Side-chain requirements for a nanobody against a DUF721 domain

A surface that mixes hydrocarbon with charge poses an awkward chemical problem: a binder must cover the nonpolar groups without depriving nearby acids and bases of water or a partner. The largely helical site considered here, on a DUF721 domain-containing protein from a Bacteroidota bacterium, is such a surface. All structures and outcomes below come from computational prediction, and no binding has been tested experimentally.

The target sequence is: MKKGNQKTLGDAIEEYLKAFRLDGKLAETRAISSWEKLMGPAISKHTKSIYIKNKTLYISFDSAVLRKELSFAKDKIKSMLNKEAGIEVITEVFLS

The starting nanobody, of 121 residues, is: DVQLQESGGGSVQAGGSLTLSCTASGLVSRITIMGWYRQAPGKERELIATILSDGEIKYKDSVQGRFIITRDNTGDNTKSTVTLQMNRLKPEDTAVYYCNTLILSTLVLTWGQGTRVTVSS

The predicted pose of the binder on its target:
Amino acid sequence: MKKGNQKTLGDAIEEYLKAFRLDGKLAETRAISSWEKLMGPAISKHTKSIYIKNKTLYISFDSAVLRKELSFAKDKIKSMLNKEAGIEVITEVFLS
Amino acid sequence: DVQLQESGGGSVQAGGSLTLSCTASGLVSRITIMGWYRQAPGKERELIATILSDGEIKYKDSVQGRFIITRDNTGDNTKSTVTLQMNRLKPEDTAVYYCNTLILSTLVLTWGQGTRVTVSS
Repeated sequence: MKKGNQKTLGDAIEEYLKAFRLDGKLAETRAISSWEKLMGPAISKHTKSIYIKNKTLYISFDSAVLRKELSFAKDKIKSMLNKEAGIEVITEVFLS
Repeated sequence: DVQLQESGGGSVQAGGSLTLSCTASGLVSRITIMGWYRQAPGKERELIATILSDGEIKYKDSVQGRFIITRDNTGDNTKSTVTLQMNRLKPEDTAVYYCNTLILSTLVLTWGQGTRVTVSS
């Protein structure tokens, strides 16, 4: 019984689309993974959650002081994380 | 502009205690985070405790329950002092301990010079 010798055109297209999705997701993962490196372990320790959805970065903190102070740095956060991603994965930042 | 002065390091037998002190001066009303880090020989510097200006505290798991960070802003408004009470010390706690401060509004991170702690078995 021959295995793995044939792929349908549909299988090839699906593999191609998955590769594009994974590349974008790898860039988002790279950005999120760099949070501690870029902001330091102290801010990272006080970060409750961080994720990207529809090019919006959502970050929540365990402290209203952090949320307030970092609200003045949204553009800097966006710039640093996009640089780490290598492509623009973030266009807006939402702090909670 | 923040200046940091650390003190309290030294040598102690395992099971003993030490209290480290870090006094920040200058623009202390702007400090968002004060923290303690340590660097053992041949290791990377690691965060061990933080205290925020609103009093929120976090510890590295390996020191939770043994180390106590406190901050005292009373008295002189130009100074802020953070202490690290280190109890039940182990040889693994041997390191140079660094205080740092972070002013988030300007993204200025300031480090102390470090104070050495040696725990002998």

Numbering is sequential along each chain and follows no antibody scheme. Substitutions are always in the nanobody, and each variant is ranked on predicted binding against the parent, the best design up to that point.

The first variant combines Thr50Ser and Tyr59Trp in CDR2. Thr50 packs against target Ala42 and hydrogen-bonds to His46, while Tyr59 only grazes Lys45. It ranks lower, with no reliable binding mode. Serine keeps the hydroxyl, so the missing methyl group or the bulkier tryptophan may be responsible.

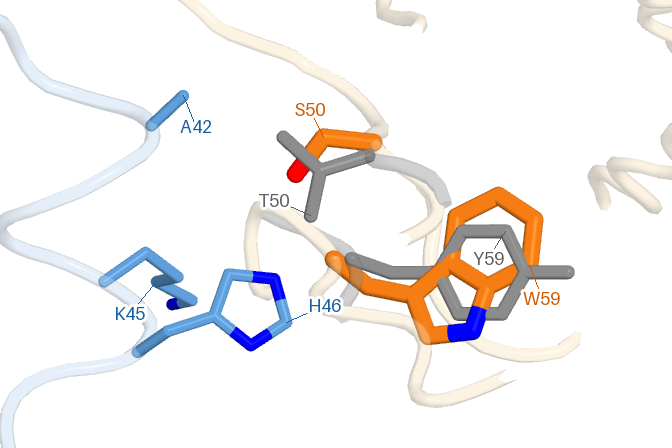
Thr50Ser and Tyr59Trp on the parent's pose near target Ala42, Lys45 and His46, with old side chains gray, new ones orange and target residues blue. Throughout, dashed lines are the polar contacts of just the one model drawn; only those that persist from model to model count as bonds in the text.

Asp54Gly and Lys58Tyr also alter CDR2. Asp54 hydrogen-bonds to target Ser63 and touches Val65; Lys58 lies against target Lys45 and His46 and forms a salt bridge with Asp62. The pair ranks lower and yields no dependable pose. Glycine cannot make the side-chain hydrogen bond, nor tyrosine the salt bridge, and either loss could matter.

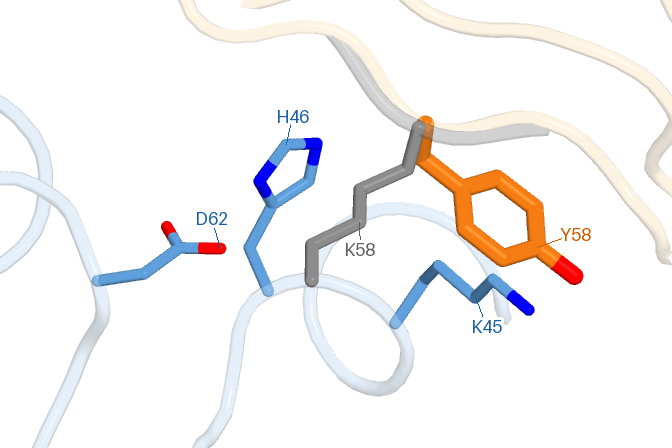
Lys58Tyr on the parent's pose, with target Lys45, His46 and Asp62.

Lys58Tyr is next paired with Glu56Asp, which shortens an acid lying against the like-charged target Asp62. This variant also ranks lower, its placement uncertain. Two acids would remain close together without the lysine that probably offsets their repulsion.

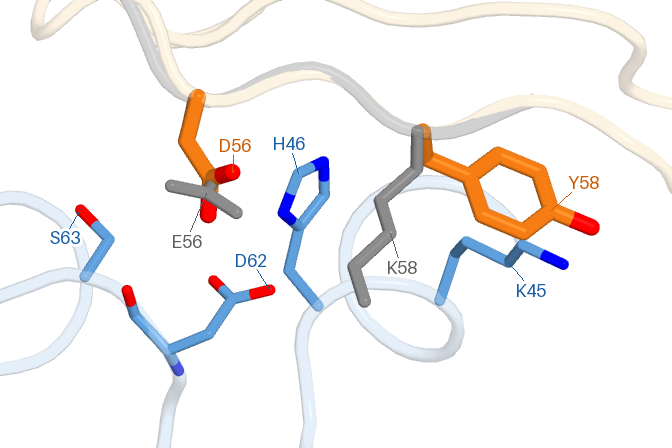
Lys58Tyr and Glu56Asp on the parent's pose, with target Lys45, His46, Asp62 and Ser63.

Thr32Lys changes a CDR1 residue touching target Glu69, and Leu104Asn a CDR3 residue packed against target Ile43, Glu69 and Leu70. The ranking is essentially unchanged, and the parent stays. Lys32 reaches both Val65 and Glu69, whereas Asn104 makes no lasting contact. A gain at one position may cancel a loss at the other.

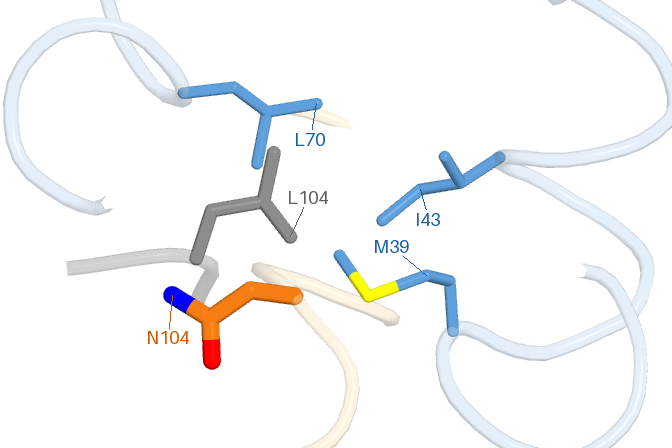
Leu104Asn near target Met39, Ile43 and Leu70, with the parent laid onto the variant's pose.

Glu56Asp returns with Leu104Glu, changing the acid beside target Asp62 and the leucine over Ile43, Glu69 and Leu70. The result ranks lower, and no pose is predicted with confidence. A carboxylate among nonpolar groups and next to Glu69 is plausibly costly, although Asp56 may contribute.

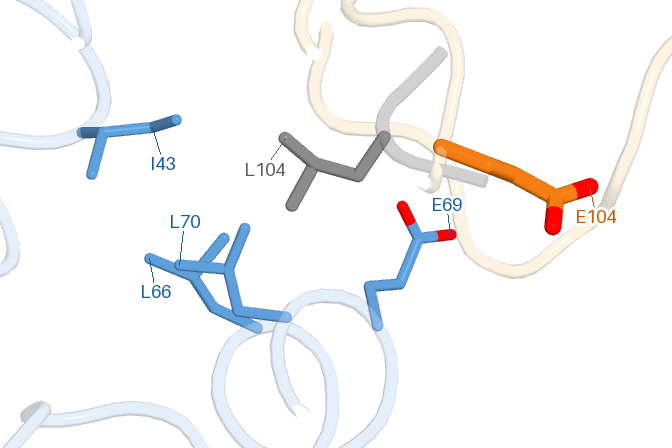
Leu104Glu with target Ile43, Leu66, Glu69 and Leu70.

Leu102Ile and Leu107Ile move the side-chain branch closer to the backbone at two CDR3 positions, which touch target Ile43 and Lys76 respectively. This variant ranks far higher and becomes the parent. Ile102 keeps Ile43, while Ile107 contacts Met39 and Ala73 as well as Lys76. Nanobody Ser105 now meets target Phe72 and Thr106 makes a backbone hydrogen bond to Lys76, although Thr50 loses its bond to His46. The branching probably seats the loop better against the helices.

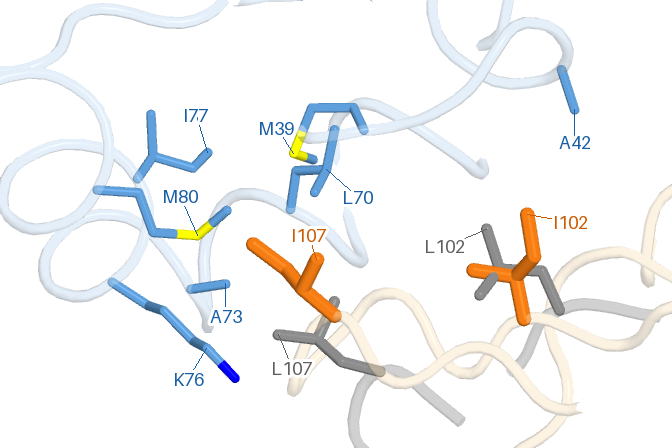
Leu107Ile and Leu102Ile with target Met39, Ala42, Leu70, Ala73, Lys76, Ile77 and Met80.

Leu52Met replaces a CDR2 residue resting on target His46 and Leu66, and Ile107Leu reverts the residue on Met39, Ala73 and Lys76. Together they rank far lower. Both keep their partners, Met52 adding Val65 and Leu107 adding Leu70, so the contacts do not explain the decline.

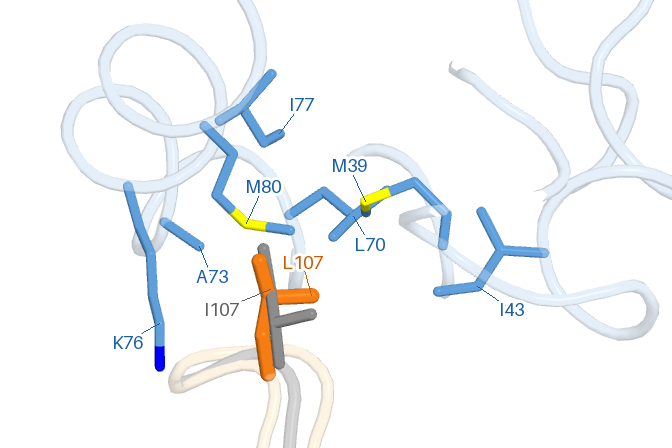
Ile107Leu with target Met39, Ile43, Leu70, Ala73, Lys76, Ile77 and Met80.

Ser105Gln lengthens the residue against target Phe72, while Ile107Glu puts an acid on Met39, Ala73 and Lys76. The variant ranks far lower and lacks a credible pose. Despite the nearby lysine, glutamate would face mostly nonpolar surroundings, and glutamine may crowd Phe72.

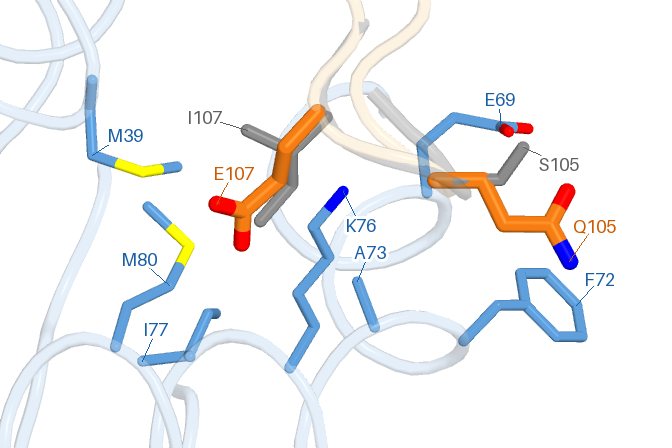
Ile107Glu and Ser105Gln on the parent's pose, with target Met39, Phe72, Ala73 and Lys76.

Ile33Val trims a CDR1 contact with target Ala42, and Asp54Glu extends the residue on Val65. This combination ranks lower. Glu54 retains Val65 and nanobody Ile107 gains Met80, but Val33 merely brushes Ala42, Ile43 and Leu66, suggesting that valine is too short to pack firmly.

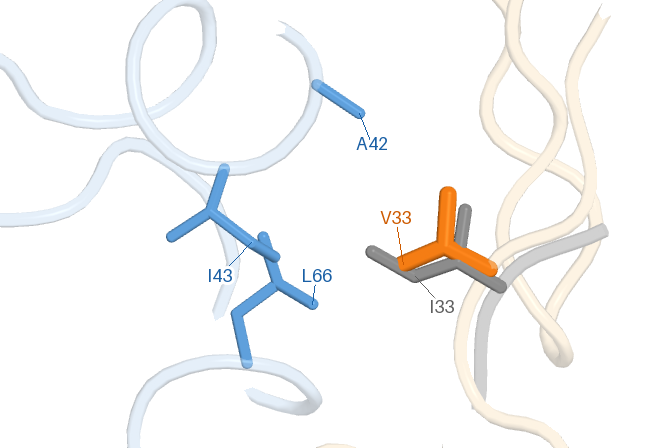
Ile33Val with target Ala42, Ile43 and Leu66.

Met34Ser alters a CDR1 residue with no stable target contact, and Lys58Gln neutralizes the lysine on target Lys45, His46 and Asp62. The variant ranks higher, and both substitutions are carried forward. Gln58 keeps only His46, so the salt bridge is evidently dispensable here. Ser34 makes no steady contact, but nanobody Ile33 gains Ile43 and Leu66, and Leu52 gains Val65. Position 34 may act indirectly through its neighbor.

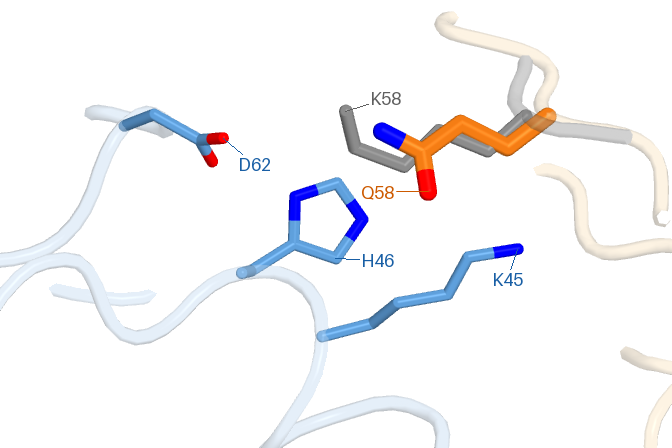
Lys58Gln with target Lys45, His46 and Asp62.

Ile102Tyr enlarges a residue now only skimming target Ala42 and Ile43, while Ile107Gly removes the side chain engaging Met39, Leu70, Ala73, Lys76 and Met80. The design ranks far lower, without a trustworthy pose. Glycine would leave that nonpolar patch uncovered, and tyrosine may be too large.

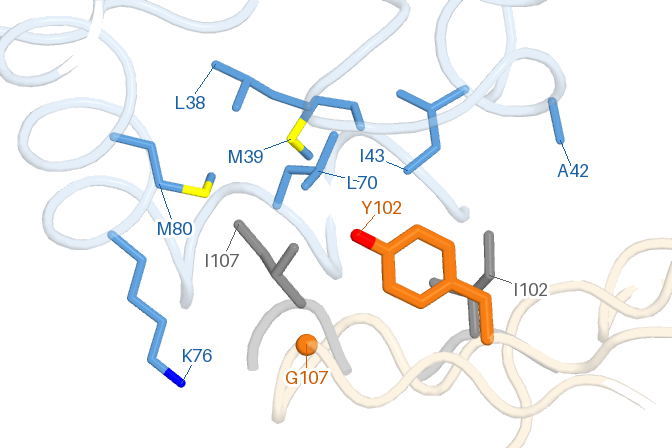
Ile107Gly and Ile102Tyr with target Met39, Ala42, Ile43, Leu70, Lys76 and Met80.

Gln58Lys, at the contact with target His46, is combined with Ile107Leu on the same nonpolar patch. The variant ranks lower. Lys58 recovers Lys45 and the salt bridge to Asp62, but Leu107 misses Leu70 and Met80, and nanobody Ile33 loses Ile43. Poorer hydrophobic packing seems to outweigh the restored ion pair.

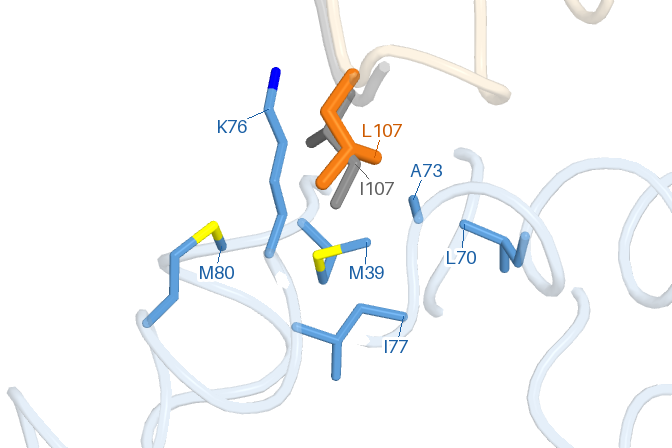
Ile107Leu with target Met39, Leu70, Ala73, Lys76, Ile77 and Met80.

Ser105Leu and Leu109Val change CDR3 residues that touch target Phe72 and, marginally, Met39. They rank far lower. Leu105 still meets Phe72, Val109 has no persistent partner, and nanobody Ile107 loses Leu70. A small displacement of the loop is possible, though these contacts hardly account for so large a drop.

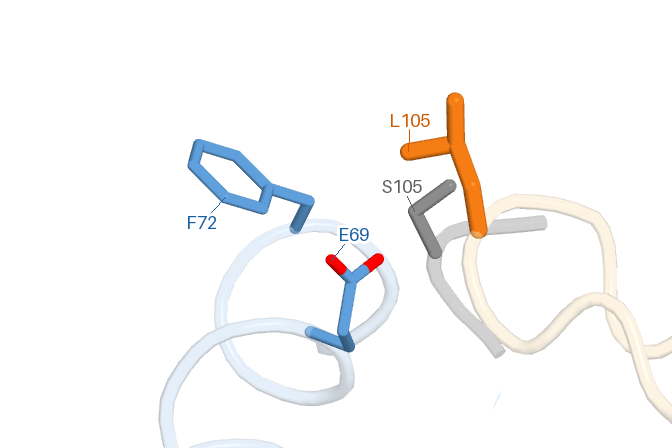
Ser105Leu with target Glu69 and Phe72.

Ser29Phe, Gln58Lys and Leu109Gln respectively replace a CDR1 residue with no steady contact, the glutamine on target His46 and the leucine grazing Met39. This variant ranks higher and is the new parent. Lys58 regains Lys45 and the Asp62 salt bridge, while neither Phe29 nor Gln109 engages the target steadily. Nanobody Ile31 takes over Glu69 from Thr32, Thr50 gains Ala42 and Glu56 gains His46, but Ile33 loses Ile43 and Leu66. The ion pair may help, though its share cannot be separated from this rearrangement.

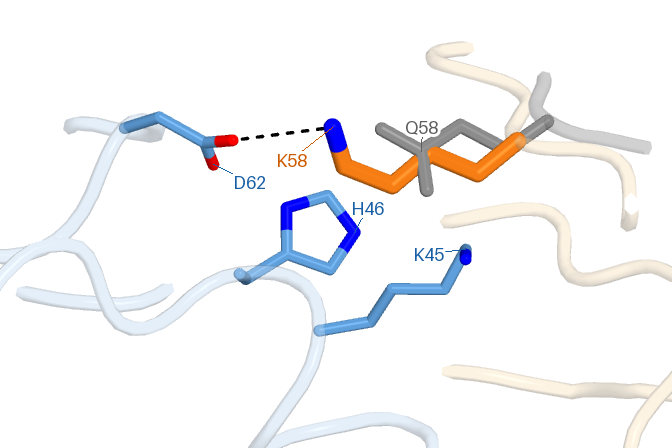
Gln58Lys with target Lys45, His46 and Asp62.

Ser34Met reverts a position without steady contacts, alongside Ile107Leu. Ile107 now packs against target Met39, Leu70, Ala73, Lys76 and Ile77, with a backbone hydrogen bond to Lys76. The double reversion ranks lower. Met34 finds no partner, and Leu107 retains only Met39 and Ala73. Nanobody Leu104 gains Leu70, but Ile31, Thr50 and Ile102 lose their contacts with Glu69, Ala42 and Ile43. Leucine at 107 has now accompanied a decline in three backgrounds, which suggests that isoleucine's shape fits better.

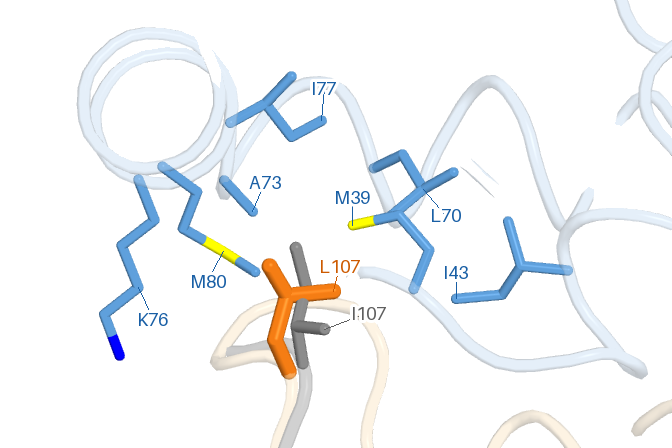
Ile107Leu with target Met39, Ile43, Leu70, Ala73, Lys76, Ile77 and Met80.

Thr50Ala shrinks the residue on target Ala42, and Ser105Asp adds charge against Phe72. The pair ranks far lower, leaving the binding mode unresolved. Alanine offers less packing surface, and aspartate may suit neither the aromatic ring nor nearby Glu69.

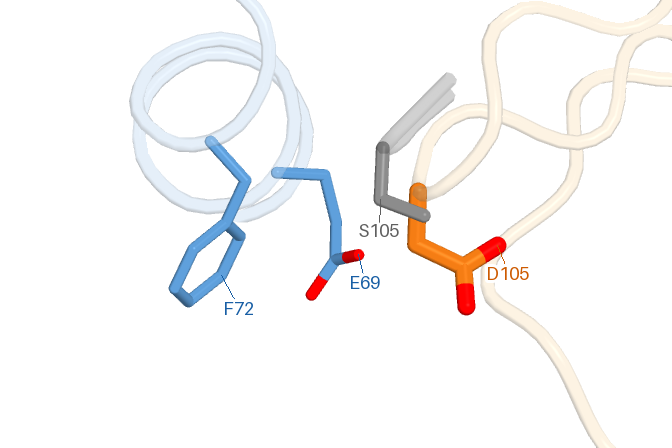
Ser105Asp on the parent's pose, with target Glu69 and Phe72.

Glu56His removes the acid touching target His46 near Asp62, while Thr106Asp changes a residue with a backbone hydrogen bond to Lys76. The variant ranks far lower. His56 packs against Asp62 and Ser63 and bonds to the Asp62 backbone, and nanobody Thr32, Ile33 and Thr50 gain contacts. However, Asp106 disengages, and nanobody Ile31, Ile102 and Ser105 lose Glu69, Ile43 and Phe72. The loosening of CDR3 probably outweighs the gains.

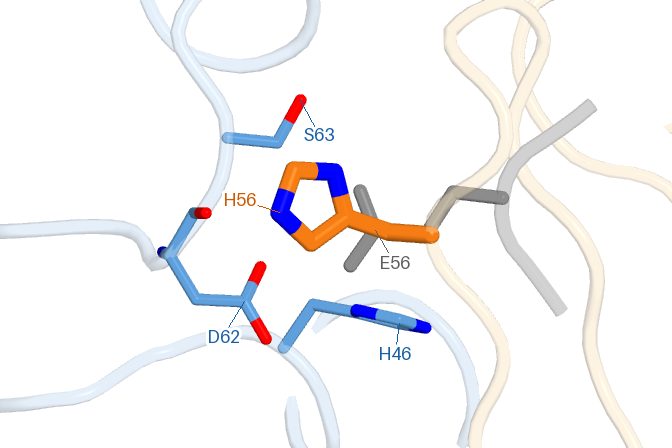
Glu56His with target His46, Asp62 and Ser63.

Ile102Phe and Ser105Ala alter the contacts with target Ile43 and Phe72. This design too ranks far lower. Both contacts survive, and Phe102 adds Met39. Nanobody Arg30 forms a salt bridge with Glu69, and Thr32 and Leu104 gain packing, but Ile31, Glu56 and Ile107 lose Glu69, His46 and Leu70. The ring may shift the nanobody, or the serine hydroxyl may help shape the loop.

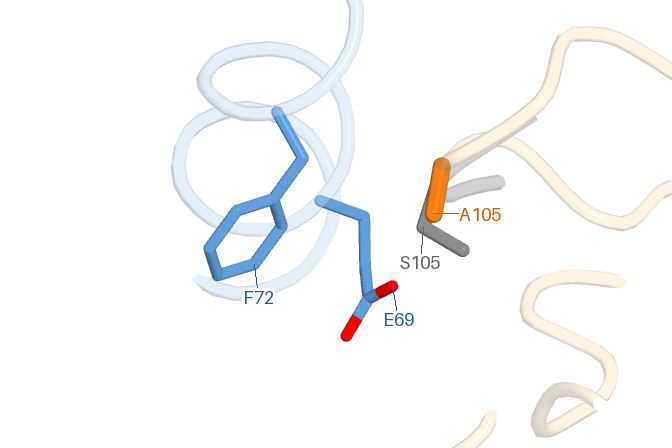
Ser105Ala with target Glu69 and Phe72.

Ile33Asn, Ile102Tyr and Leu104Arg replace aliphatic residues touching, in turn, target Ala42, Ile43, and the group of Ile43, Leu66 and Glu69. The variant ranks far lower, and its pose cannot be established. Burying three polar groups is probably expensive, even if arginine could pair with Glu69.

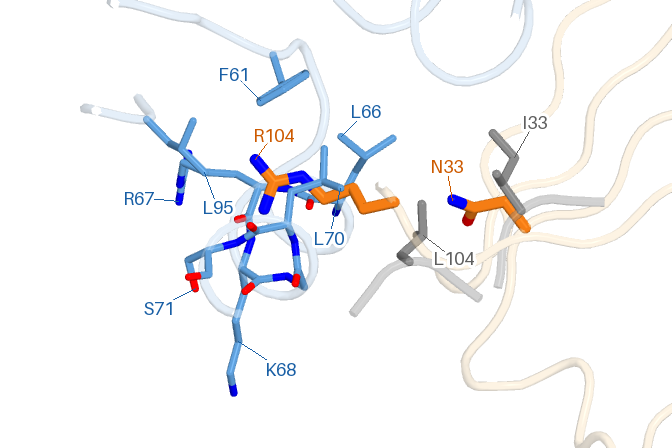
Leu104Arg and Ile33Asn on the parent's pose, with target Phe61, Leu66, Glu69 and Leu70.

The best design overall carries Ser29Phe, Met34Ser, Leu102Ile, Leu107Ile and Leu109Gln, with the original Lys58 restored. It ranks far higher than the starting nanobody, and its interface is predicted with confidence.

Its sequence is: DVQLQESGGGSVQAGGSLTLSCTASGLVFRITISGWYRQAPGKERELIATILSDGEIKYKDSVQGRFIITRDNTGDNTKSTVTLQMNRLKPEDTAVYYCNTIILSTIVQTWGQGTRVTVSS

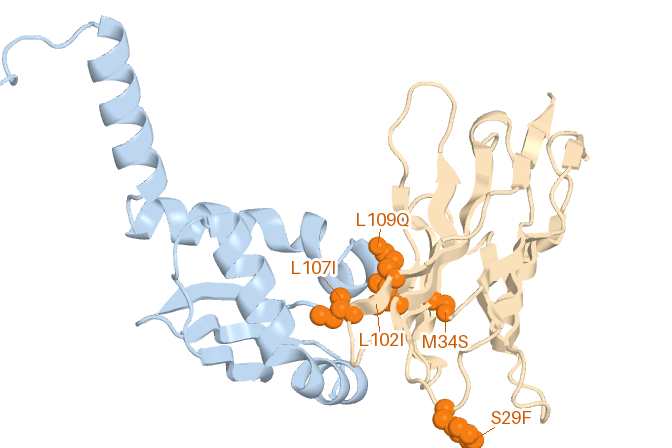
The final complex, with the target pale blue, the nanobody pale orange and side chains that differ from the start as orange spheres.

The predictions favor a binder that covers the target's nonpolar surface with well-fitted aliphatic side chains, although substitutions always came in groups and individual preferences remain inferences. The clearest is isoleucine at nanobody position 107, against target Met39, Leu70, Ala73, Lys76 and Ile77. Ile102 and Leu104 cover target Ile43, while Ser105 meets Phe72 and the backbone at 106 and 107 bonds to Lys76. Nanobody Ile33 and Thr50 rest on Ala42, Ile31 on Glu69, Leu52 and Asp54 on Val65, and framework Tyr37 and Leu47 on Pro41. At the polar edge, position 58 accepts lysine, which pairs with target Asp62, or glutamine. The models disfavor designs with aromatic rings at 58 or 102, charge at 104 through 107, smaller residues at 33 or 50, or any tested replacement of Ser105. An added contact or salt bridge appears to be worth little if it unsettles CDR3.